User: A loop methionine, one of an adjacent pair, marks this site on a TRASH domain-containing protein from the Terrabacteria group. The binder is a nanobody, and both chains are numbered sequentially, with no antibody numbering scheme.

Target: MGKTIALAVMAAFLAGGALAGPKDKSKPIAKLTEVTVCPMMGNKVVGQGGGTATFKNYRVHFCCSGCKPAFETLTAAEKERKIKIALKKQNKKS

Starting nanobody: QVQLVESGGGLVQAGGSLRLSCAASGLPLSFYATGWFRQAPGKEREFVAAIIGKNKTKYADSVKGRFTISRDNSKNTQYLQMNSLKPEDTAVYYCAASDDYDSLEEEDAHYWGQGTQVTVSS

Computed backbone of the complex, before any changes:
Amino acid sequence: MGKTIALAVMAAFLAGGALAGPKDKSKPIAKLTEVTVCPMMGNKVVGQGGGTATFKNYRVHFCCSGCKPAFETLTAAEKERKIKIALKKQNKKS
Amino acid sequence: QVQLVESGGGLVQAGGSLRLSCAASGLPLSFYATGWFRQAPGKEREFVAAIIGKNKTKYADSVKGRFTISRDNSKNTQYLQMNSLKPEDTAVYYCAASDDYDSLEEEDAHYWGQGTQVTVSS
Repeated sequence: MGKTIALAVMAAFLAGGALAGPKDKSKPIAKLTEVTVCPMMGNKVVGQGGGTATFKNYRVHFCCSGCKPAFETLTAAEKERKIKIALKKQNKKS
Repeated sequence: QVQLVESGGGLVQAGGSLRLSCAASGLPLSFYATGWFRQAPGKEREFVAAIIGKNKTKYADSVKGRFTISRDNSKNTQYLQMNSLKPEDTAVYYCAASDDYDSLEEEDAHYWGQGTQVTVSS
């Protein structure tokens, strides 16, 4: 009785195995979240600045021409941390 | 593959000077808030100095006027010049960097060196 339940649970997890990342890449995203504080140097970006990059569901704005290339060298985990910090700054009332 | 490596620690008499270096690899320091913390035996790690934003410096009150932090971005290295050293400055000194360009808080510092010992004898 316990062995068949464990076997069924493992089979159910096969559907989950496809799973890190592909969903985001296969769906058009009608809305990107705009990140308007530069994640590299913390400046609010006005106008064109140093360009933009798309990462997951974000459009990231850069304050300087060196910021975009530097951001693009970061790992996905590093990009996420810097974007989270930039969004906190962007969304502060003060 | 990020590495912060401290050097320049050692034994010095009170009133003496040391210059600590922190060489970074895998991480361009110019895009981070960077600085120094220290931990004396039996005490909590405490803030010493930071470079925040483009060139703002901050210091703990206990080191103001004696310590100077600087950074050479072409060498990807930061420095702590420590003058007028006191026995109370005895600690392991740690180089640190924060993903937040504007702030170096201990809980937010993601990158740490292994530390260098500074011992100030009376």

How do they meet?

Expert: That methionine is the target's M41, beside M40. The nanobody's CDR1 and CDR3 reach this pair and a helical surface bearing E78, R81, K82, I85 and K89. Every structure and outcome here is computed, and none is measured.

User: The nanobody's F31, in CDR1, rests on the target's M40, M41, C67 and A70, and its backbone hydrogen-bonds to K82. What does F31G do?

Expert: It brings a large predicted loss, with no reliable bound structure. Glycine probably leaves that hydrophobic patch uncovered and loosens the loop.

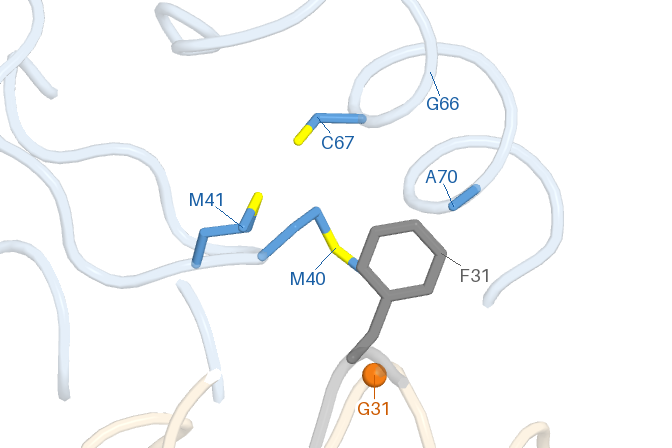
F31G beside the target's M40, M41, C67 and A70, with the old side chain gray, the new one orange and target residues blue. Throughout, dashed lines are the polar contacts of just the one model drawn; the text goes by what most predictions agree on, which may be fewer bonds.

User: In CDR3, Y111 hydrogen-bonds to the target's E78 and R81. How about Y111R?

Expert: Computed binding goes down sharply, and the nanobody finds no convincing placement. Arginine could pair with E78, but it may be repelled by R81, and it lacks tyrosine's ring.

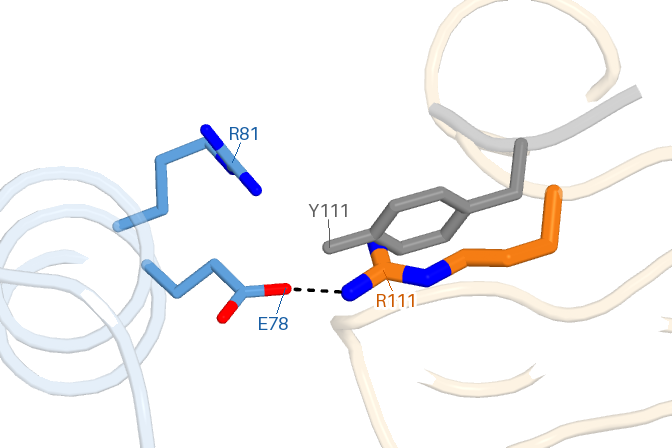
Y111R with the target's E78 and R81.

User: P28, in CDR1, makes no consistent contact with the target. And P28R?

Expert: It ranks better and becomes the working design. R28 makes no consistent contact either, though the nanobody's Y111 now leans on the target's E78. Replacing proline may let CDR1 settle differently, but the contacts leave the cause open.

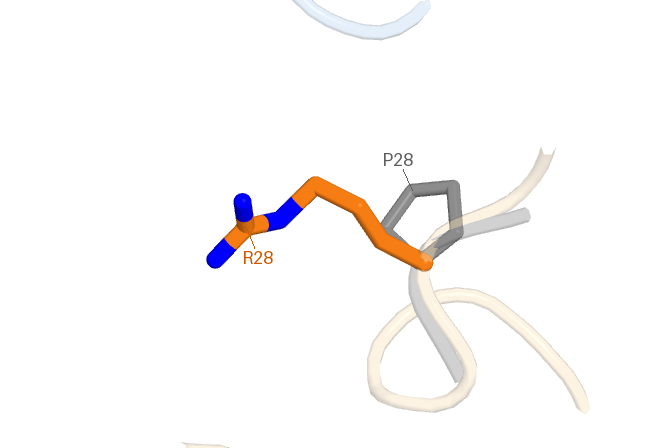
P28R, with no target residue near enough to draw.

User: Next is Y32H+D99N+H110E. Y32 hydrogen-bonds to the target's E78 and touches K82. D99 sits near the like-charged E78, salt-bridges to R81 and bonds through its backbone to K82. H110 lies against R81 and hydrogen-bonds to it.

Expert: This is expected to reduce affinity greatly, and no dependable complex emerges. Losing the salt bridge may contribute, but all these mutations disturb the same helix, so none can be singled out.

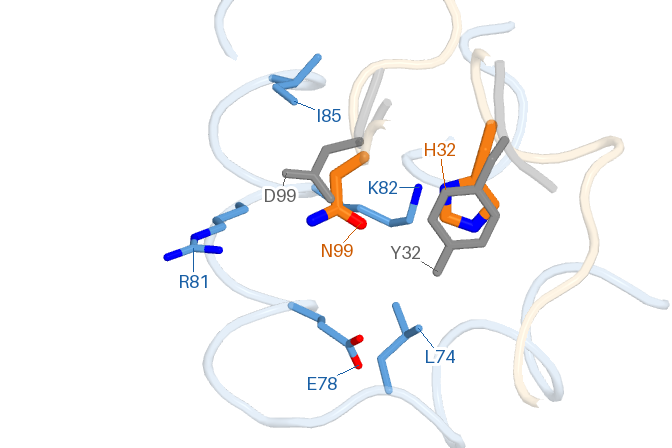
D99N and Y32H near the target's E78, R81 and K82.

User: S30, in CDR1, only grazes the target's M41. What about S30M?

Expert: Computed binding stays about level, so the working design keeps serine. Methionine also just grazes M41, apparently adding little buried surface, and Y111 stops leaning on E78.

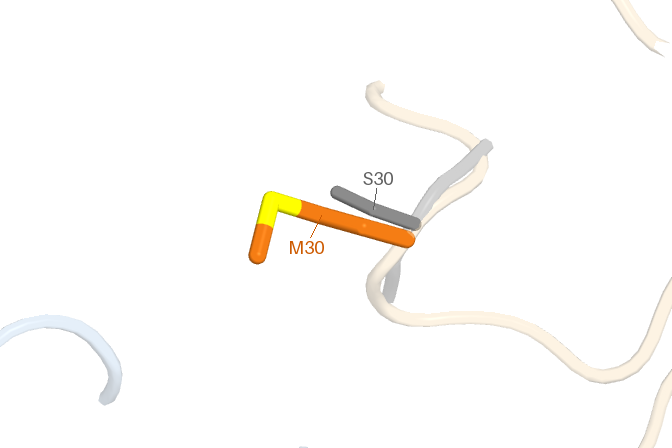
S30M, with no target residue within drawing range.

User: I52, in CDR2, has no stable target contact, while Y101, in CDR3, lies on M40 and M41. What comes of I52N+Y101V?

Expert: A predicted gain, and both mutations join the working design. N52 stays clear of the target, and V101 still covers both methionines. The nanobody's K54 now rests on M41 and hydrogen-bonds to its backbone, while F31 regains its backbone bond to K82. The loops may fit more closely around M41, though either mutation could be responsible.

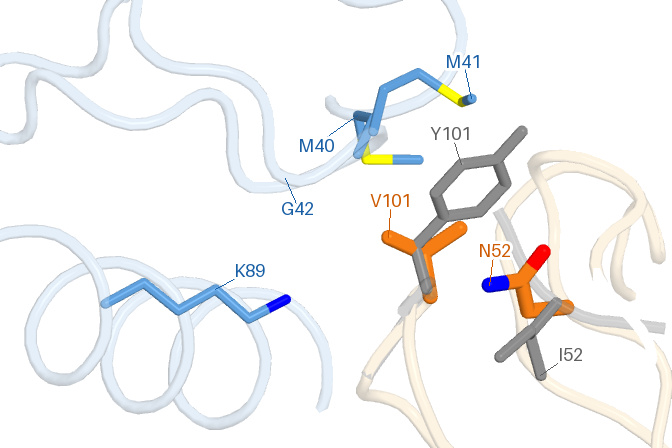
Y101V and I52N with the target's M40, M41, G42 and K89.

User: How does S30M+K58D fare? S30 still brushes the target's M41, and K58, in CDR2, has no regular partner.

Expert: It ranks about the same and is not kept. M30 brushes M41 and D58 finds no partner, so the charge reversal probably lies too far from the interface to matter.

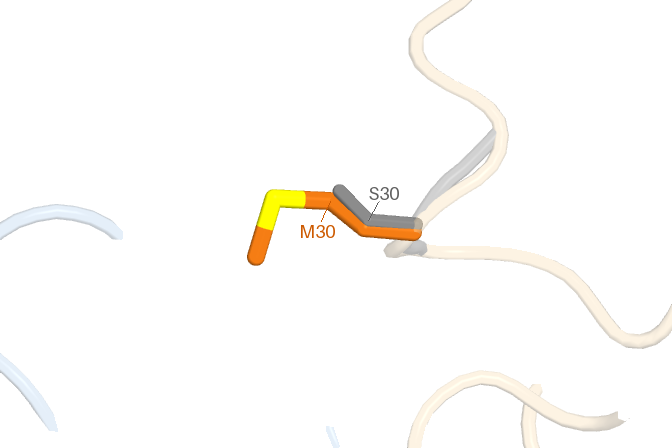
S30M, without any target residue close enough to show.

User: K54 touches the target's M41 and hydrogen-bonds to its backbone and to N43. H110 still touches and bonds to R81. What about K54M+H110Y?

Expert: The predicted effect is negative. M54 stays against M41 and Y110 against R81, but their hydrogen bonds are gone. Methionine cannot replace lysine's amino group as a donor, a plausible cause, although the mutations are not separated.

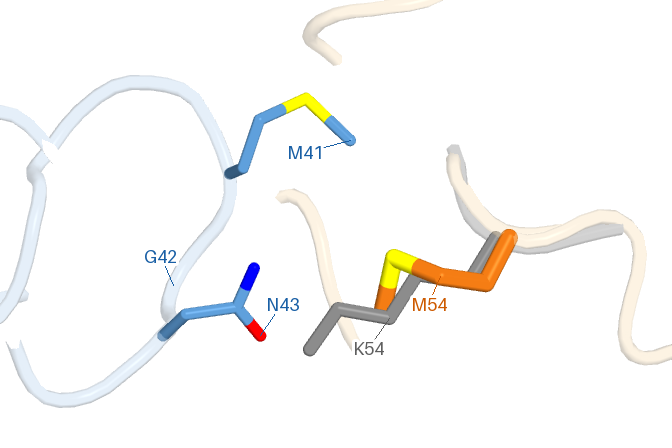
K54M beside the target's M41, G42 and N43.

User: Take V101E+H110S+Y111E. V101 covers the target's methionine pair, H110 bonds to R81, and Y111 bonds to E78 and R81.

Expert: That ranks far worse, without a credible binding mode. Glutamate at 101 would put charge on a greasy surface, and at 111 it could repel E78. Serine also offers R81 less to lie against. Any of these might contribute.

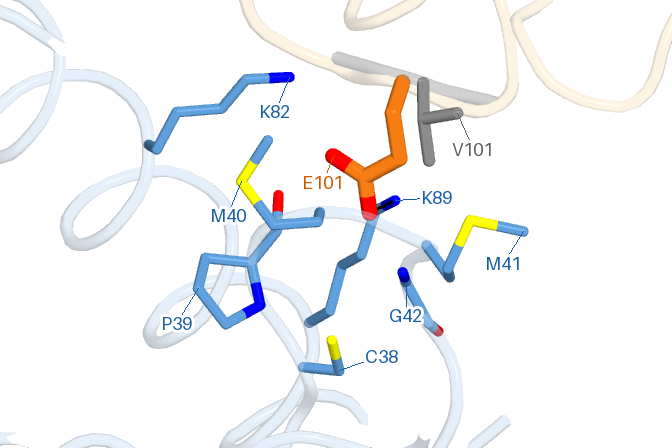
V101E with the target's M40, M41 and neighboring residues.

User: And V101L+D102G? V101 sits on M40 and M41, and D102 forms a salt bridge with the target's K89.

Expert: Affinity is expected to fall steeply, and the models settle on no trustworthy arrangement. Glycine removes the charge facing K89 and may make CDR3 floppy. Leucine remains hydrophobic, but its own effect cannot be read here.

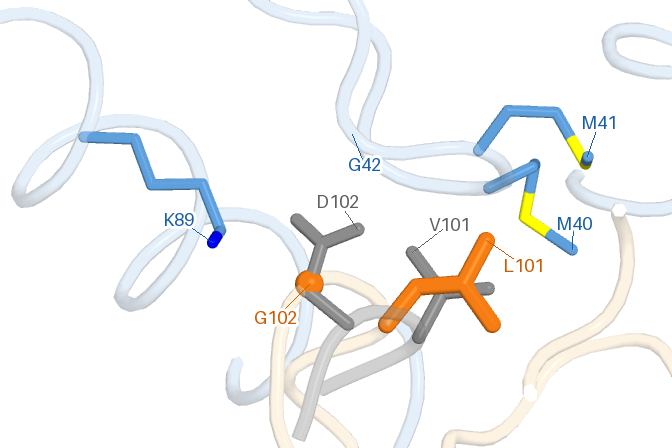
V101L and D102G near the target's M40, M41 and K89.

User: What if V101, on those same methionines, changes alone, as V101W?

Expert: The predicted loss is large. Tryptophan leaves M40 and spreads over the target's V37, P39, M41, G42, I85, A86 and K89. Meanwhile K54 loses its hold on M41, and F31 its backbone bond to K82. The ring seems to take a different seat at its neighbors' expense, so a wider footprint need not help.

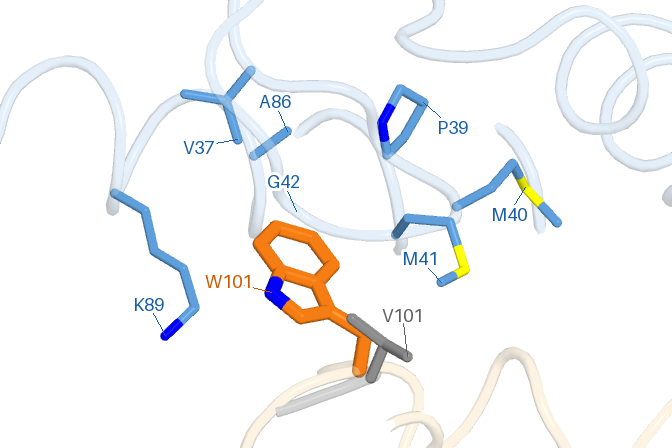
V101W among the target's V37, P39, M40, M41, A86 and K89.

User: D99 has its salt bridge to the target's R81 and backbone bond to K82, and H110 hydrogen-bonds to R81. What does D99W+H110D give?

Expert: Computed binding drops a long way. W99 lies along E78, R81 and K82 and keeps the backbone bond, while D110 takes over the salt bridge. However, Y111 loses its hydrogen bonds to E78 and R81. A bridge from elsewhere apparently cannot make up for the disrupted network.

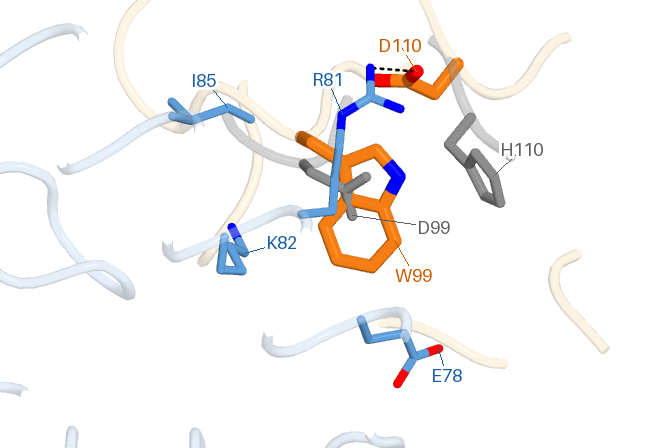
D99W and H110D with the target's E78, R81, K82 and I85.

User: Now S30M+D108N+H110Y. S30 skims the target's M41, D108 in CDR3 has no lasting contact, and H110 touches and bonds to R81.

Expert: This is expected to enhance affinity, and the whole set enters the working design. M30 skims M41, N108 remains unengaged, and Y111 gives up its bond to E78. Y110 lies against R81 and, unlike in the K54M design, hydrogen-bonds to it. An aromatic ring suits arginine's flat charged group, but removing the charge at 108 could matter too.

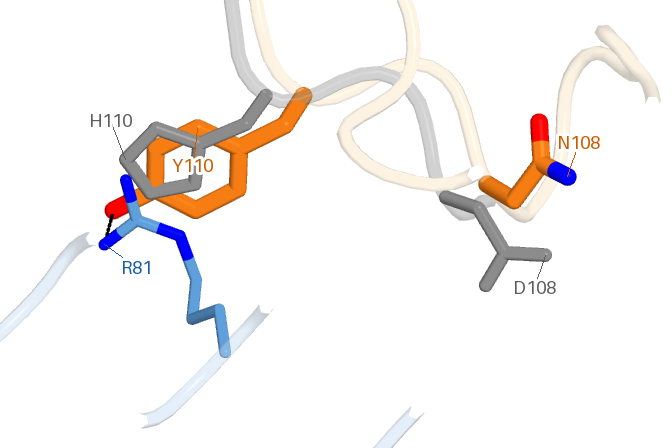
H110Y and D108N with the target's R81.

User: F31 covers the target's M40, M41 and A70, Y32 rests on K82, and Y111 bonds to R81. How about F31L+Y32V+Y111N?

Expert: The predicted effect is strongly negative. L31 keeps the backbone bond to K82 but covers only M40, V32 hardly reaches K82, and N111 disengages. Y110 also loses its bond to R81. The smaller side chains probably cannot span the gaps the rings fill.

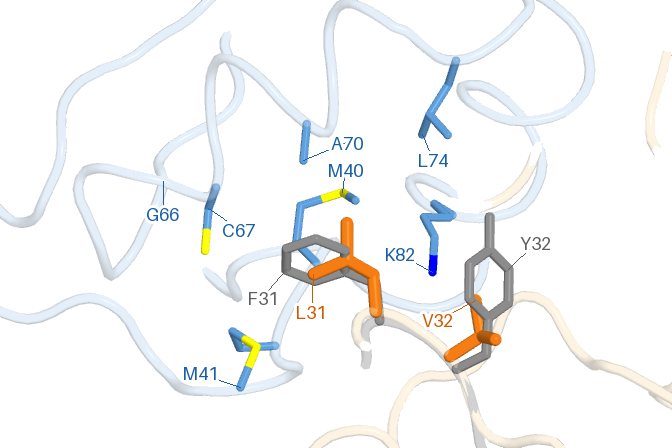
F31L and Y32V near the target's M40, M41, A70 and K82.

User: N52 has no settled target contact, and V101 sits on M40 and M41. What happens with N52V+V101P?

Expert: It ranks worse. V52 stays off the target, and P101 keeps only M41. Y111 recovers its bond to E78, but K54 lets go of M41 and N43. Either mutation might reshape the loops that position K54.

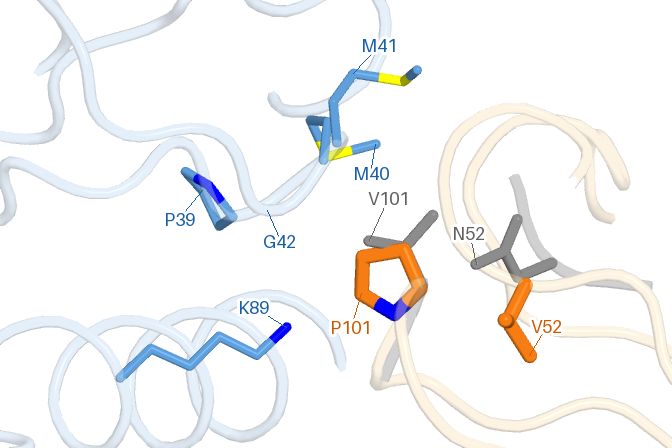
V101P and N52V by the target's P39, M40, M41 and G42.

User: Consider D100Q+V101F. D100 rests on the target's I85 and salt-bridges to K89, next to V101 on the methionines.

Expert: A large loss is predicted. Q100 keeps I85 but loses the bridge, and F101 extends beyond the methionines to P39, G42, I85 and A86. K54 leaves M41 and ends up near the like-charged K89, and D99 loses its backbone bond to K82. The shift resembles that with tryptophan, though the missing charge may also count.

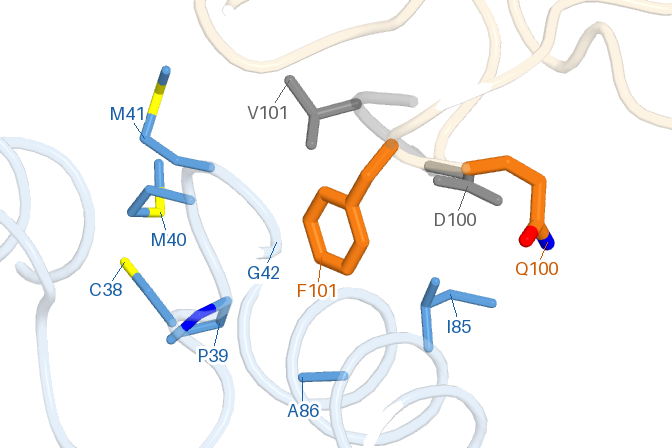
V101F and D100Q with the target's P39, M40, M41, I85 and A86.

User: What about F31Y+D102A+Y111A? F31 lies on the target's hydrophobic patch, D102 touches and salt-bridges to K89, and Y111 bonds to R81.

Expert: It ranks much worse, and its placement is uncertain. The alanines remove polar links to K89 and R81, and tyrosine's hydroxyl may suit the patch poorly. Their separate effects are unknown.

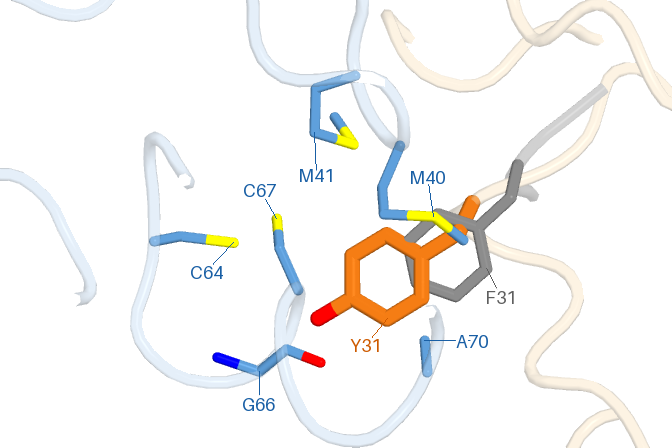
F31Y beside the target's M40, M41, C64, C67 and A70.

User: M30 makes only glancing contact with the target's M41. What does the reversal M30S do?

Expert: The predicted effect is about neutral, and M30 stays in the working design. Serine makes the same glancing contact. This suggests that the gain from S30M+D108N+H110Y comes from N108, Y110 or both.

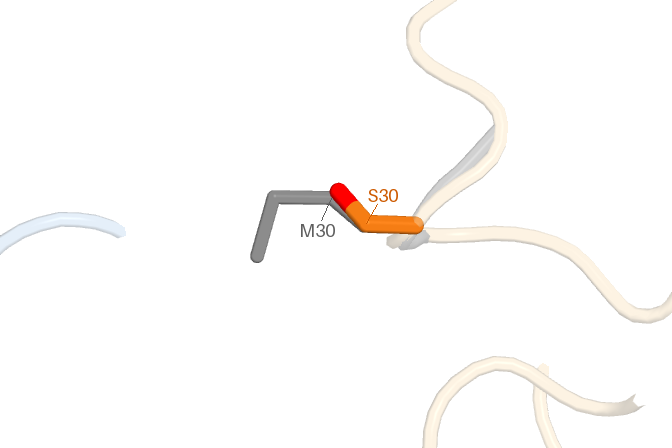
M30S, with no target residue near enough to appear.

User: R28 now grazes the target's A70, D99 salt-bridges to R81, and D102 to K89. How does R28A+D99E+D102N do?

Expert: Computed binding goes down heavily. A28 loses touch with the target. E99 keeps the R81 bridge and the backbone bond to K82, but approaches the like-charged E78. N102 only brushes M41, G42 and K89, and K54 loses its bond to the M41 backbone. The broken K89 bridge and repulsion from E78 are both plausible causes.

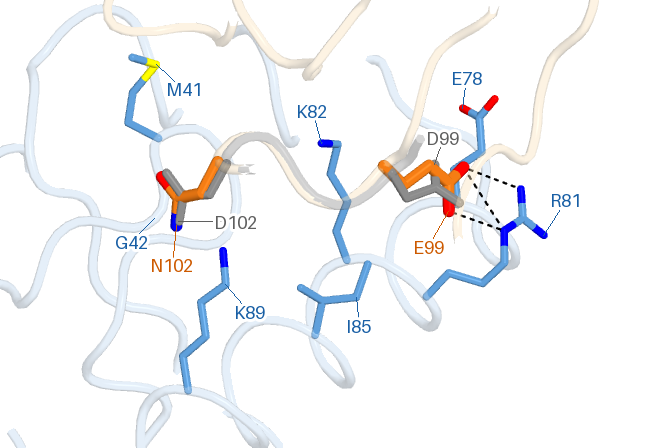
D99E and D102N with the target's M41, E78, R81, K82 and K89.

User: Which design comes out best overall?

Expert: The working design, carrying P28R+S30M+I52N+Y101V+D108N+H110Y. It ranks far better than the start, with a confidently predicted interface.

Final nanobody: QVQLVESGGGLVQAGGSLRLSCAASGLRLMFYATGWFRQAPGKEREFVAAINGKNKTKYADSVKGRFTISRDNSKNTQYLQMNSLKPEDTAVYYCAASDDVDSLEEENAYYWGQGTQVTVSS

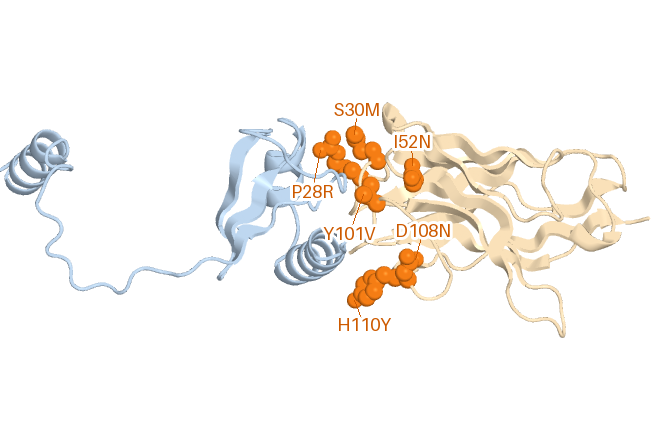
The final complex, with the target pale blue, the nanobody pale orange and side chains that differ from the start as orange spheres.

User: So what does this target want from a binder?

Expert: The predictions favor hydrophobic cover for the target's M40 and M41, supplied by the nanobody's F31 and V101, with a hydrogen-bond donor, K54, reaching the M41 backbone and N43. Along the helix they favor aspartates and aromatic rings: D99 pairs with the target's R81, D100 and D102 pair with K89, Y32 rests on K82, and Y110 and Y111 hydrogen-bond to R81. Positions 30 and 58 appear tolerant of the changes tried.

They argue most directly against glycine at 31, arginine at 111 and tryptophan at 101. Size alone does not explain position 101, since the starting tyrosine also sits on the methionines, so the likelier hazard is a side chain that shifts the fit and dislodges K54. On the weaker evidence of combined mutations, they also disfavor shrinking the interface aromatics, making 54 nonpolar, bringing extra negative charge near E78, and removing the aspartates that face R81 and K89.